Tuning a nanobody against a Cytophagales histidine kinase

The target is a histidine kinase from Cytophagales, or possibly one domain of it. The site is mostly helical, with loops contributing to it.

Target sequence: MELSALDFQQARIKQVLFKSRLRSVLYGVREADEAMFSRQGNALGQWLDTVVKPHYGHHPEVREIDRTLQQMLSTGRSLATQYQRGLIEEARQGLDQINQQADRLTTLFDQLSHRVAIGA

Starting nanobody sequence: DVQLVESGGGLVQAGGSLRLSCAASGFTVSDSYMYWGRQAPGKGREWVSFISPGDGNTAYASSVKGRFTISRDNAKNTLYLQMNNLKPEDTALYYCAKVDEYGGQLYESWGQGTQVTVSS

Computed backbone of the complex, before any changes:
């Protein structure tokens, strides 16, 4: 037997990993990898596109999850660009927006998980 | 071969403390993204705490923030979770995990876990 239809706790790991990598970039610990800001190169984006949307795309939460994820990736790319241009403090302060977007994703995934669990 | 062996679990009264250990072999803990997760009976897996490679930046689930502390000892290649002010809802099988993200996929290795039981 394989996995359950969705593993929402794994979505939390993917979010934490993204935030940690972005923070490391903005503190000069590692260089940005453009792939981390793309849907295909980001584990949360890839999971959304290959698992969530194909199987659960009819749920209204999925559209909002998709939009919020794209906003978060775009914000992250912008912060990395600000860092590269020497706007270091502004870039680091932007992590507050990333945290808000991640919290919104958590709320939306919790809502989706409750809708899916009712059918079980 | 990556191996993770958790220890330090047990029975403790509410308000008590425990320190969990995760002895790692086959890789260097400080070079990897590491986390503690837990699984309570009848629930899905939940991430608890995360530490990044290199700088050791940490993150915590809101349910444990301020009570739990993740750390590592590079000389012993060991990850720790200090758990203070334990509550009955902290009762779970606790496991440590190594996680990599490559090509938009997560690759995880985890141990068998150590049981923590908090009595009221």
């Amino acid at each position: 037997m394989e996995l359950s239809a969705l593993d929402f706790q794994q979505a939390r790991i993917k979010q934490v990993l993204f935030k940690s990598r972005l923070r490391s970039v903005l503190y000069g610990v590692r260089e940005a990898d453009e792939a981390m800001f793309s849907r295909q190169g980001n584990a949360l984006g890839q999971w959304l596109d290959t698992v969530v949307k194909p199987h659960y795309g009819h749920h209204p939460e999925v559209r909002e999850i998709d939009r919020t994820l794209q906003q978060m990736l775009s914000t992250g790319r912008s912060l990395a660009t600000q860092y590269q241009r020497g706007l270091i403090e502004e870039a680091r302060q932007g992590l507050d927006q990333i945290n808000q977007q991640a919290d919104r994703l958590t709320t939306l995934f919790d809502q989706l998980s409750h809708r899916v669990a009712i059918g079980a | 071969d990556v191996q993770l062996v958790e220890s330090g679990g047990g029975l403790v009264q509410a308000g008590g403390s425990l320190r969990l250990s995760c002895a790692a072999s086959g890789f260097t803990v400080s070079d990897s993204y590491m986390y503690w997760g837990r699984q309570a009976p009848g629930k899905g897996r939940e991430w608890v705490s995360f530490i990044s490679p290199g700088d050791g930046n940490t993150a915590y689930a809101s349910s444990v923030k301020g009570r739990f502390t993740i750390s590592r000892d590079n000389a012993k290649n060991t990850l720790y979770l200090q758990m203070n002010n334990l509550k009955p809802e902290d009762t779970a099988l606790y496991y440590c995990a190594k996680v990599d993200e490559y090509g938009g996929q997560l690759y995880e290795s985890w141990g068998q876990g150590t049981q923590v039981t908090v009595s009221s």

All structures and binding outcomes described here come from computation, not measurement. Residues are numbered sequentially along each chain, not by an antibody scheme.

The target offers a hydrophobic strip, Ile13, Val16 and Leu17, alongside the positively charged Lys14, Arg21, Arg23 and Arg30. The starting binder covers the strip with Tyr33, Tyr35, Trp47 and Phe50. Each candidate makes one substitution in the working design, meaning the best so far, and replaces it only if it fares better.

The first candidate changes binder Glu101 to Ser in CDR3. The glutamate forms a salt bridge with target Arg21, hydrogen-bonds to the backbone of Ala43 and rests against Leu17. For this binder, the substitution is predicted to hinder binding severely. No reliable pose emerges, probably because serine lacks both the charge and the reach for these contacts.

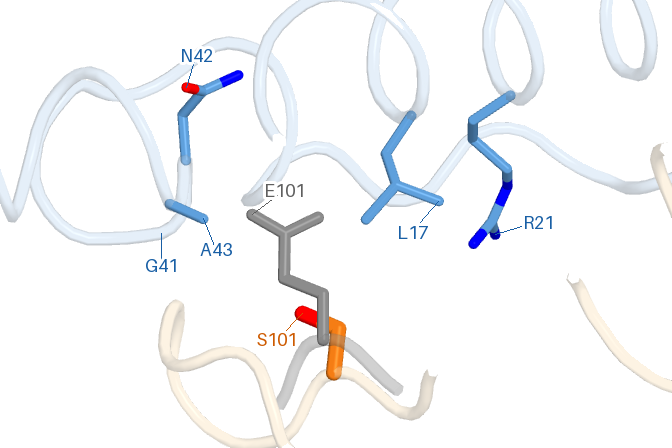
Binder Glu101 (gray) to Ser (orange), with target Leu17, Arg21 and Ala43 among the residues in blue. In every panel, a dashed line is a polar contact in that particular model; the text follows the consensus of the predictions, so the two can differ.

Next is Ser52 to Gln in CDR2, where the serine only grazes target Ser20. The takeaway is that predicted binding deteriorates sharply. The binder cannot be placed with confidence, which suggests there is little room here for a long side chain.

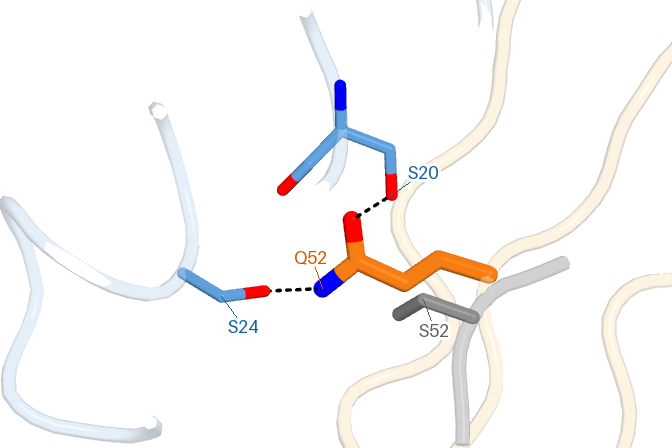
Ser52 to Gln, with target Ser20 and Ser24.

Asp55 to Ile replaces a CDR2 residue in light contact with target Arg23, Ser24 and Val29. Our calculations indicate that this disfavors complex formation. The resulting pose is uncertain, but an acid plausibly suits the neighborhood of an arginine better than a branched hydrocarbon does.

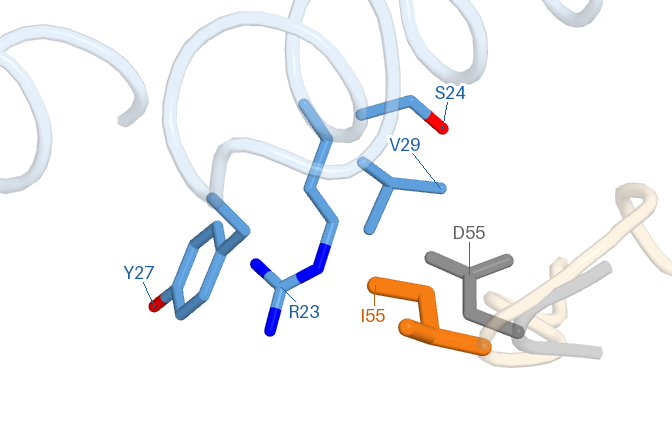
Asp55 to Ile, with target Arg23, Ser24, Tyr27 and Val29.

In CDR3, Gln105 to Tyr replaces an amide that hydrogen-bonds to target Gln46. For this binder, the change is expected to hinder binding. Tyrosine merely brushes Gln46, and binder Glu101 stops packing against target Leu17. The rigid ring probably cannot place its hydroxyl where the flexible amide sat.

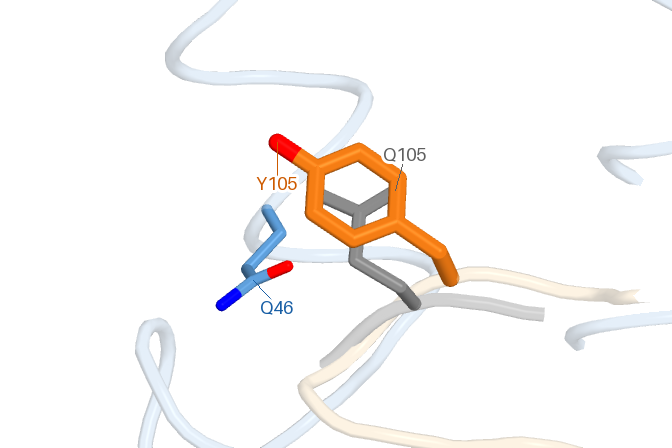
Gln105 to Tyr, with target Gln46.

Gly54 to Glu adds a side chain at a CDR2 position with no consistent target contact. Here predicted binding improves, and this becomes the working design. The glutamate lies against target Val29 and forms a salt bridge with Arg30. The likely benefit is that a previously idle position now reaches this target loop.

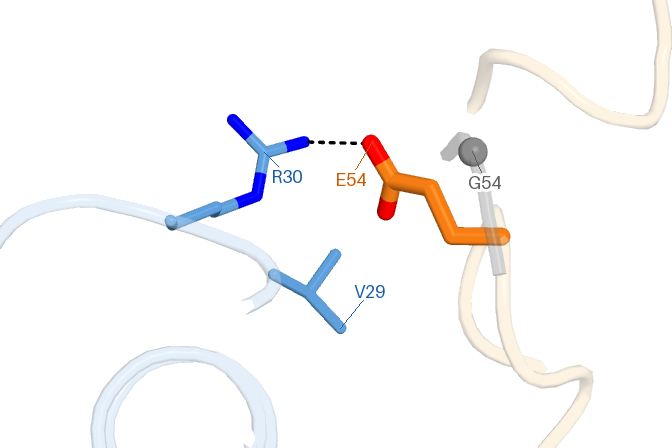
Gly54 to Glu, with target Val29 and Arg30.

Glu54 to Tyr then replaces that partner of target Val29 and Arg30. The calculations indicate a roughly neutral effect on complex formation, so Glu54 stays. Tyrosine keeps the Val29 contact without the salt bridge, suggesting that filling this space matters more than carrying a charge.

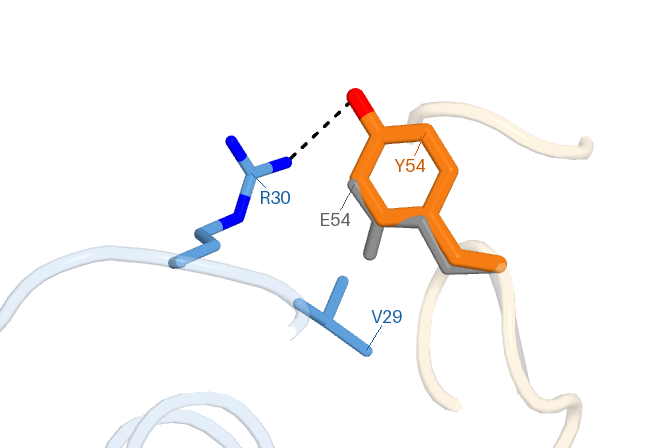
Glu54 to Tyr, with target Val29 and Arg30.

Phe50 to Tyr adds a hydroxyl to a CDR2 ring that sits on target Val16, Leu17 and Ser20. For this binder, the addition greatly hinders modelled binding. No dependable pose is found. A hydroxyl pressed into a snug, largely nonpolar patch may clash, or shed its water without finding a new partner.

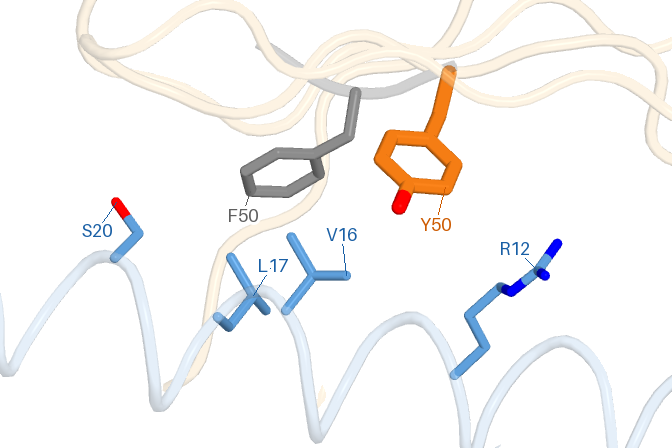
Phe50 to Tyr, with target Arg12, Val16, Leu17 and Ser20.

Glu108 to Lys reverses the charge of a CDR3 residue hydrogen-bonded to target Gln10. The upshot is that predicted binding deteriorates badly, with no convincing pose. Lysine cannot accept a hydrogen bond as glutamate does, and an already basic site may repel it.

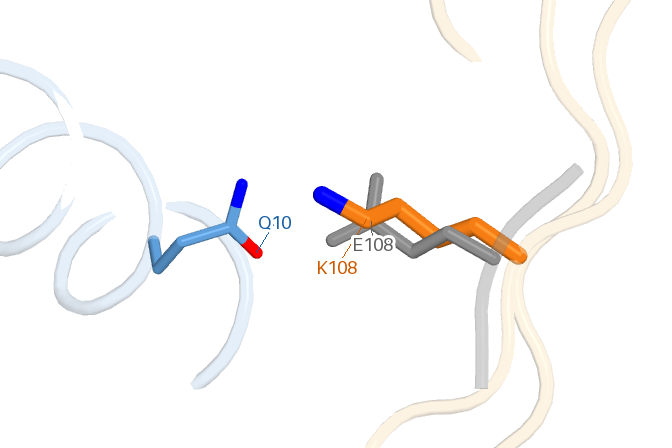
Glu108 to Lys, with target Gln10.

Gly103 to Thr alters a CDR3 residue that just skims target Gln46. Our calculations indicate that it disfavors complex formation. The pose shifts, leaving threonine in faint contact with target Lys14 and Ala43. Binder Glu101 gains a salt bridge to target Arg30 but releases Ala43, and binder Leu106 leaves target Lys14. A branched side chain may disturb a loop shape that glycine permits.

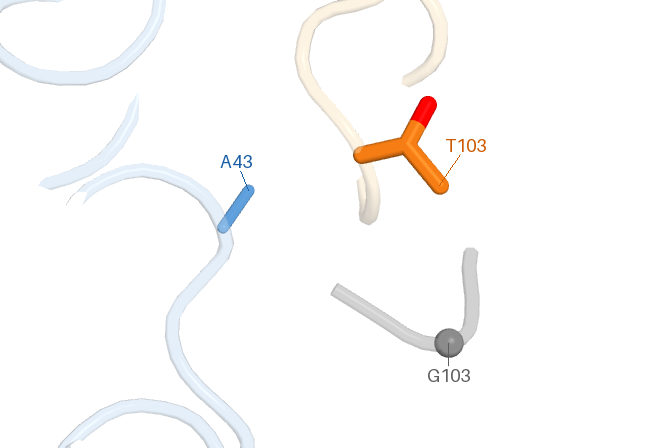
Gly103 to Thr, with target Ala43 and the old binder laid onto the new pose.

In CDR1, Tyr33 to Asp replaces a ring resting on target Leu17. For this binder, the substitution is predicted to be about neutral, and Tyr33 is retained. Aspartate still touches Leu17, while the backbone of binder Gly103 gains a hydrogen bond to target Gln46. The ring seems dispensable in this working design.

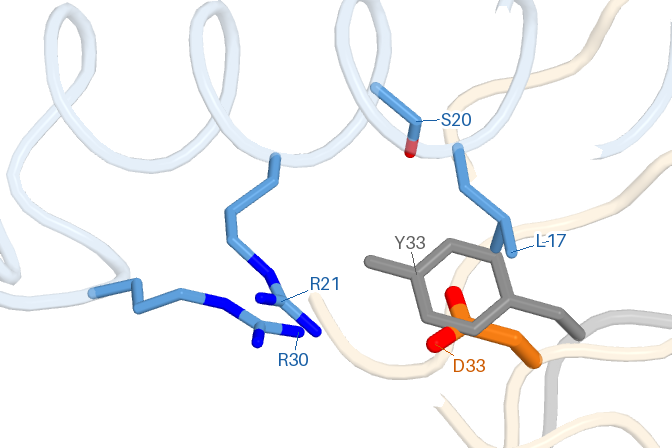
Tyr33 to Asp, with target Leu17, Ser20, Arg21 and Arg30.

Val99 to Ile enlarges a CDR3 side chain that leans on target Ile13. The takeaway is that computed binding holds roughly steady, so valine remains. Isoleucine keeps that contact, binder Leu106 moves from target Ile13 to Leu17, and binder Glu101 loses its hold on target Ala43. The extra carbon appears to rearrange contacts without a net gain.

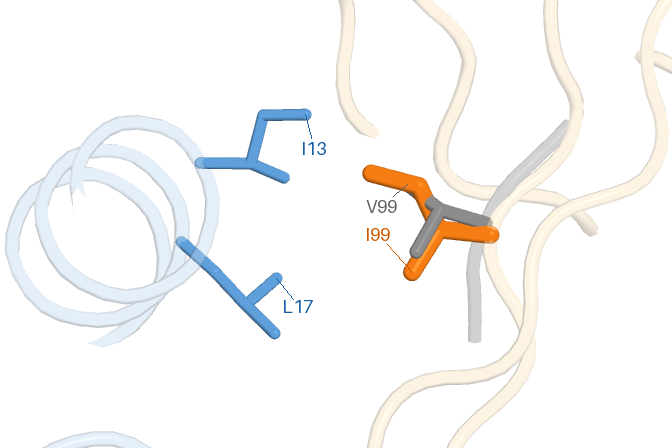
Val99 to Ile, with target Ile13 and Leu17.

Tyr107 to Asp changes a CDR3 residue that has no lasting contact with the target. The calculations indicate that this strongly favors complex formation, and Asp107 joins Glu54 in the working design. Aspartate makes no lasting contact either. Elsewhere, the backbone of binder Asp31 now hydrogen-bonds to target Arg30, and binder Tyr33 settles against target Ser20 and Arg21. Direct contacts at position 107 do not explain the gain; altered loop shape or long-range attraction to the basic site might.

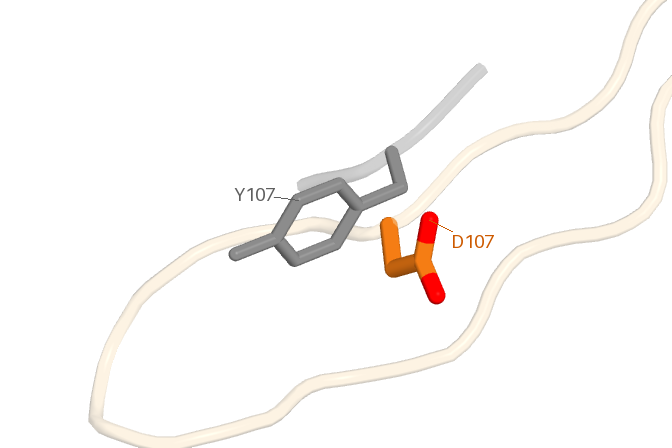
Tyr107 to Asp, with no target residue near enough to draw.

Leu106 to Ile moves the branch point of a CDR3 side chain nestled against target Ile13, Lys14 and Ala43. For this binder, that is predicted to hinder binding greatly. Isoleucine trades Ile13 for Leu17. Binder Asp31 loses its backbone bond to target Arg30, and binder Tyr33 loses target Arg21 and Ser24, although binder Arg45 and Glu54 gain contacts. Since the two side chains are equal in size, shape is the likely cause.

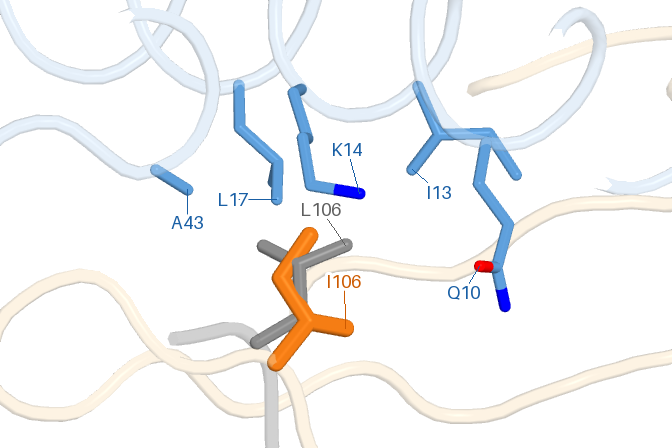
Leu106 to Ile, with target Ile13, Lys14, Leu17 and Ala43.

Asn57 to Ala trims a CDR2 residue that hydrogen-bonds to the backbone of target Ser20 and lies against Arg23. Here predicted binding deteriorates steeply. Alanine still touches Arg23, but the hydrogen bond disappears, as do contacts made by binder Asp31, Tyr33 and Pro53. A new salt bridge from binder Asp55 to target Arg23 does not compensate, so the amide probably helps position this whole region.

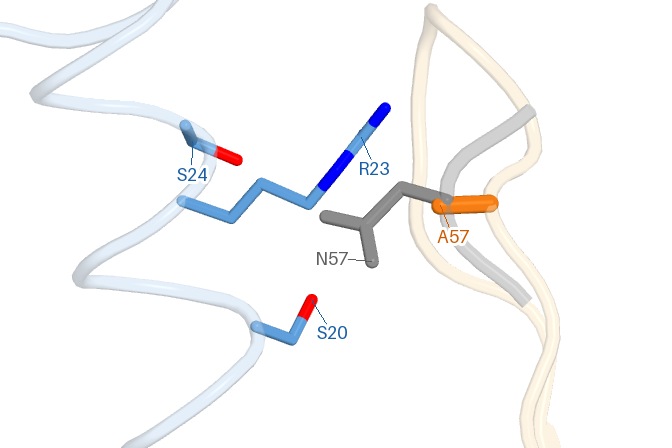
Asn57 to Ala, with target Ser20, Arg23 and Ser24.

Ser52 to Gly removes a CDR2 side chain that by now hydrogen-bonds to target Ser20. Our calculations indicate that this favors complex formation, and Gly52 enters the working design. Glycine hardly touches Ser20, but binder Pro53 moves from target Arg30 to Val29, the backbone of binder Asp55 bonds to target Arg23, and framework Arg45 meets target Leu6. Less bulk or more backbone freedom may let the loop seat better.

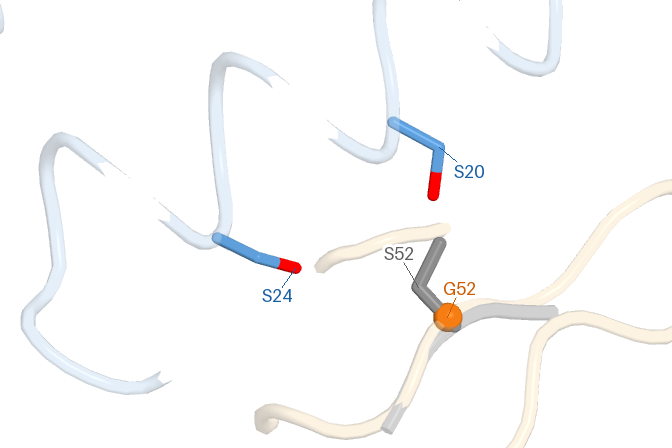
Ser52 to Gly, with target Ser20 and Ser24.

Gly104 to Gln adds a side chain where CDR3 lightly brushes target Gln40 through Ala43, and Gln46. The upshot is that modelled binding holds about steady, and glycine stays. Glutamine hydrogen-bonds to Gln46 while binder Gly103 loses its own bond there. Binder Glu101 exchanges target Ala43 for Arg30, and binder Tyr102 meets target Arg21. Gains and losses apparently cancel.

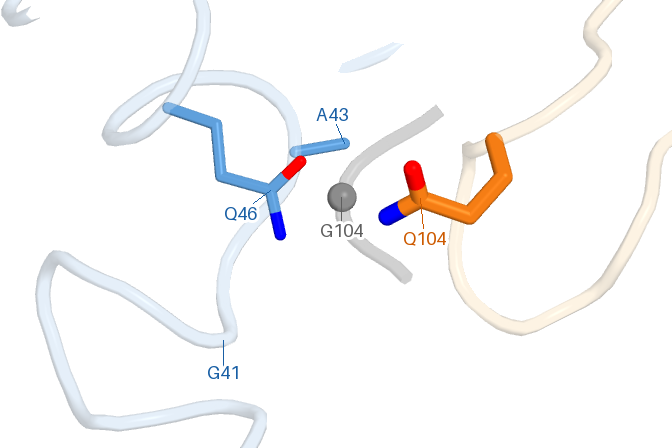
Gly104 to Gln, with target Gly41, Ala43 and Gln46 and the old binder laid onto the new pose.

Gly52 to Ala puts a methyl group on the CDR2 residue that grazes target Ser20. For this binder, it is expected to hinder binding severely. Alanine touches Ser20 just as lightly, and binder Asp55 reaches target Val29, but binder Asp31 loses target Arg30 and binder Tyr33 lifts off Ser20. Together with the glutamine result, this suggests a cramped position where serine's hydrogen bond partly offsets its bulk.

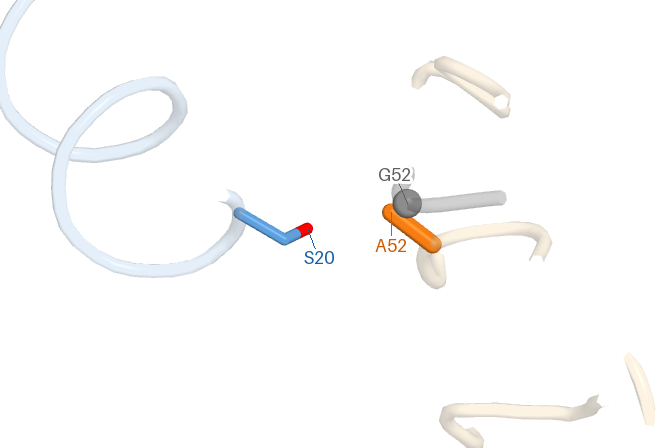
Gly52 to Ala, with target Ser20.

The best design overall combines Gly54 to Glu, Tyr107 to Asp and Ser52 to Gly. It is predicted to bind far better than the starting nanobody, with a confidently modelled interface.

Final sequence: DVQLVESGGGLVQAGGSLRLSCAASGFTVSDSYMYWGRQAPGKGREWVSFIGPEDGNTAYASSVKGRFTISRDNAKNTLYLQMNNLKPEDTALYYCAKVDEYGGQLDESWGQGTQVTVSS

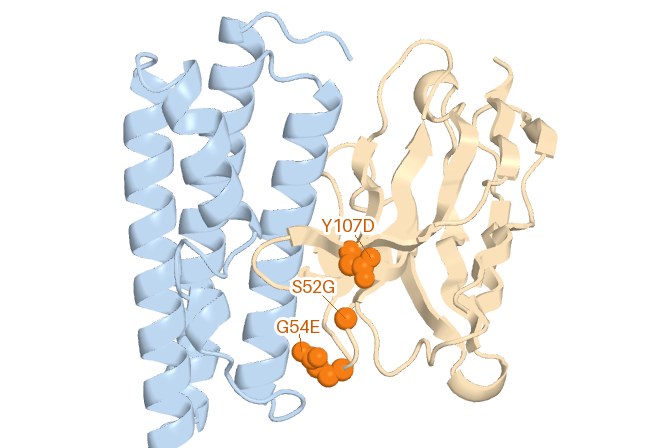
The final complex, with the target pale blue, the binder pale orange and the side chains that differ from the start as orange spheres.

The predictions favor a binder that covers target Ile13, Val16 and Leu17 with closely fitted aromatic and aliphatic side chains. Binder Phe50 and Leu106 are sensitive even to near relatives, whereas positions 33 and 99 tolerate the alternatives tried. Binder Tyr35 and Trp47 also cover the strip but are untested.

Around that core, the predictions favor acids and amides: binder Glu101 with target Arg21, Glu108 with target Gln10, Asn57 with target Ser20, and Gln105 with target Gln46. Binder position 54 benefits from a side chain that reaches target Val29, and in the final model its glutamate also engages target Arg23, Ser24 and Tyr27, while binder Asp31 pairs with target Arg30. Aspartate is favored at binder positions 55 and 107, and glycine at 52 and 103. The changes to avoid, by these predictions, are adding bulk at those glycines, reshaping Phe50 or Leu106, removing the polar anchors and putting a positive charge at position 108.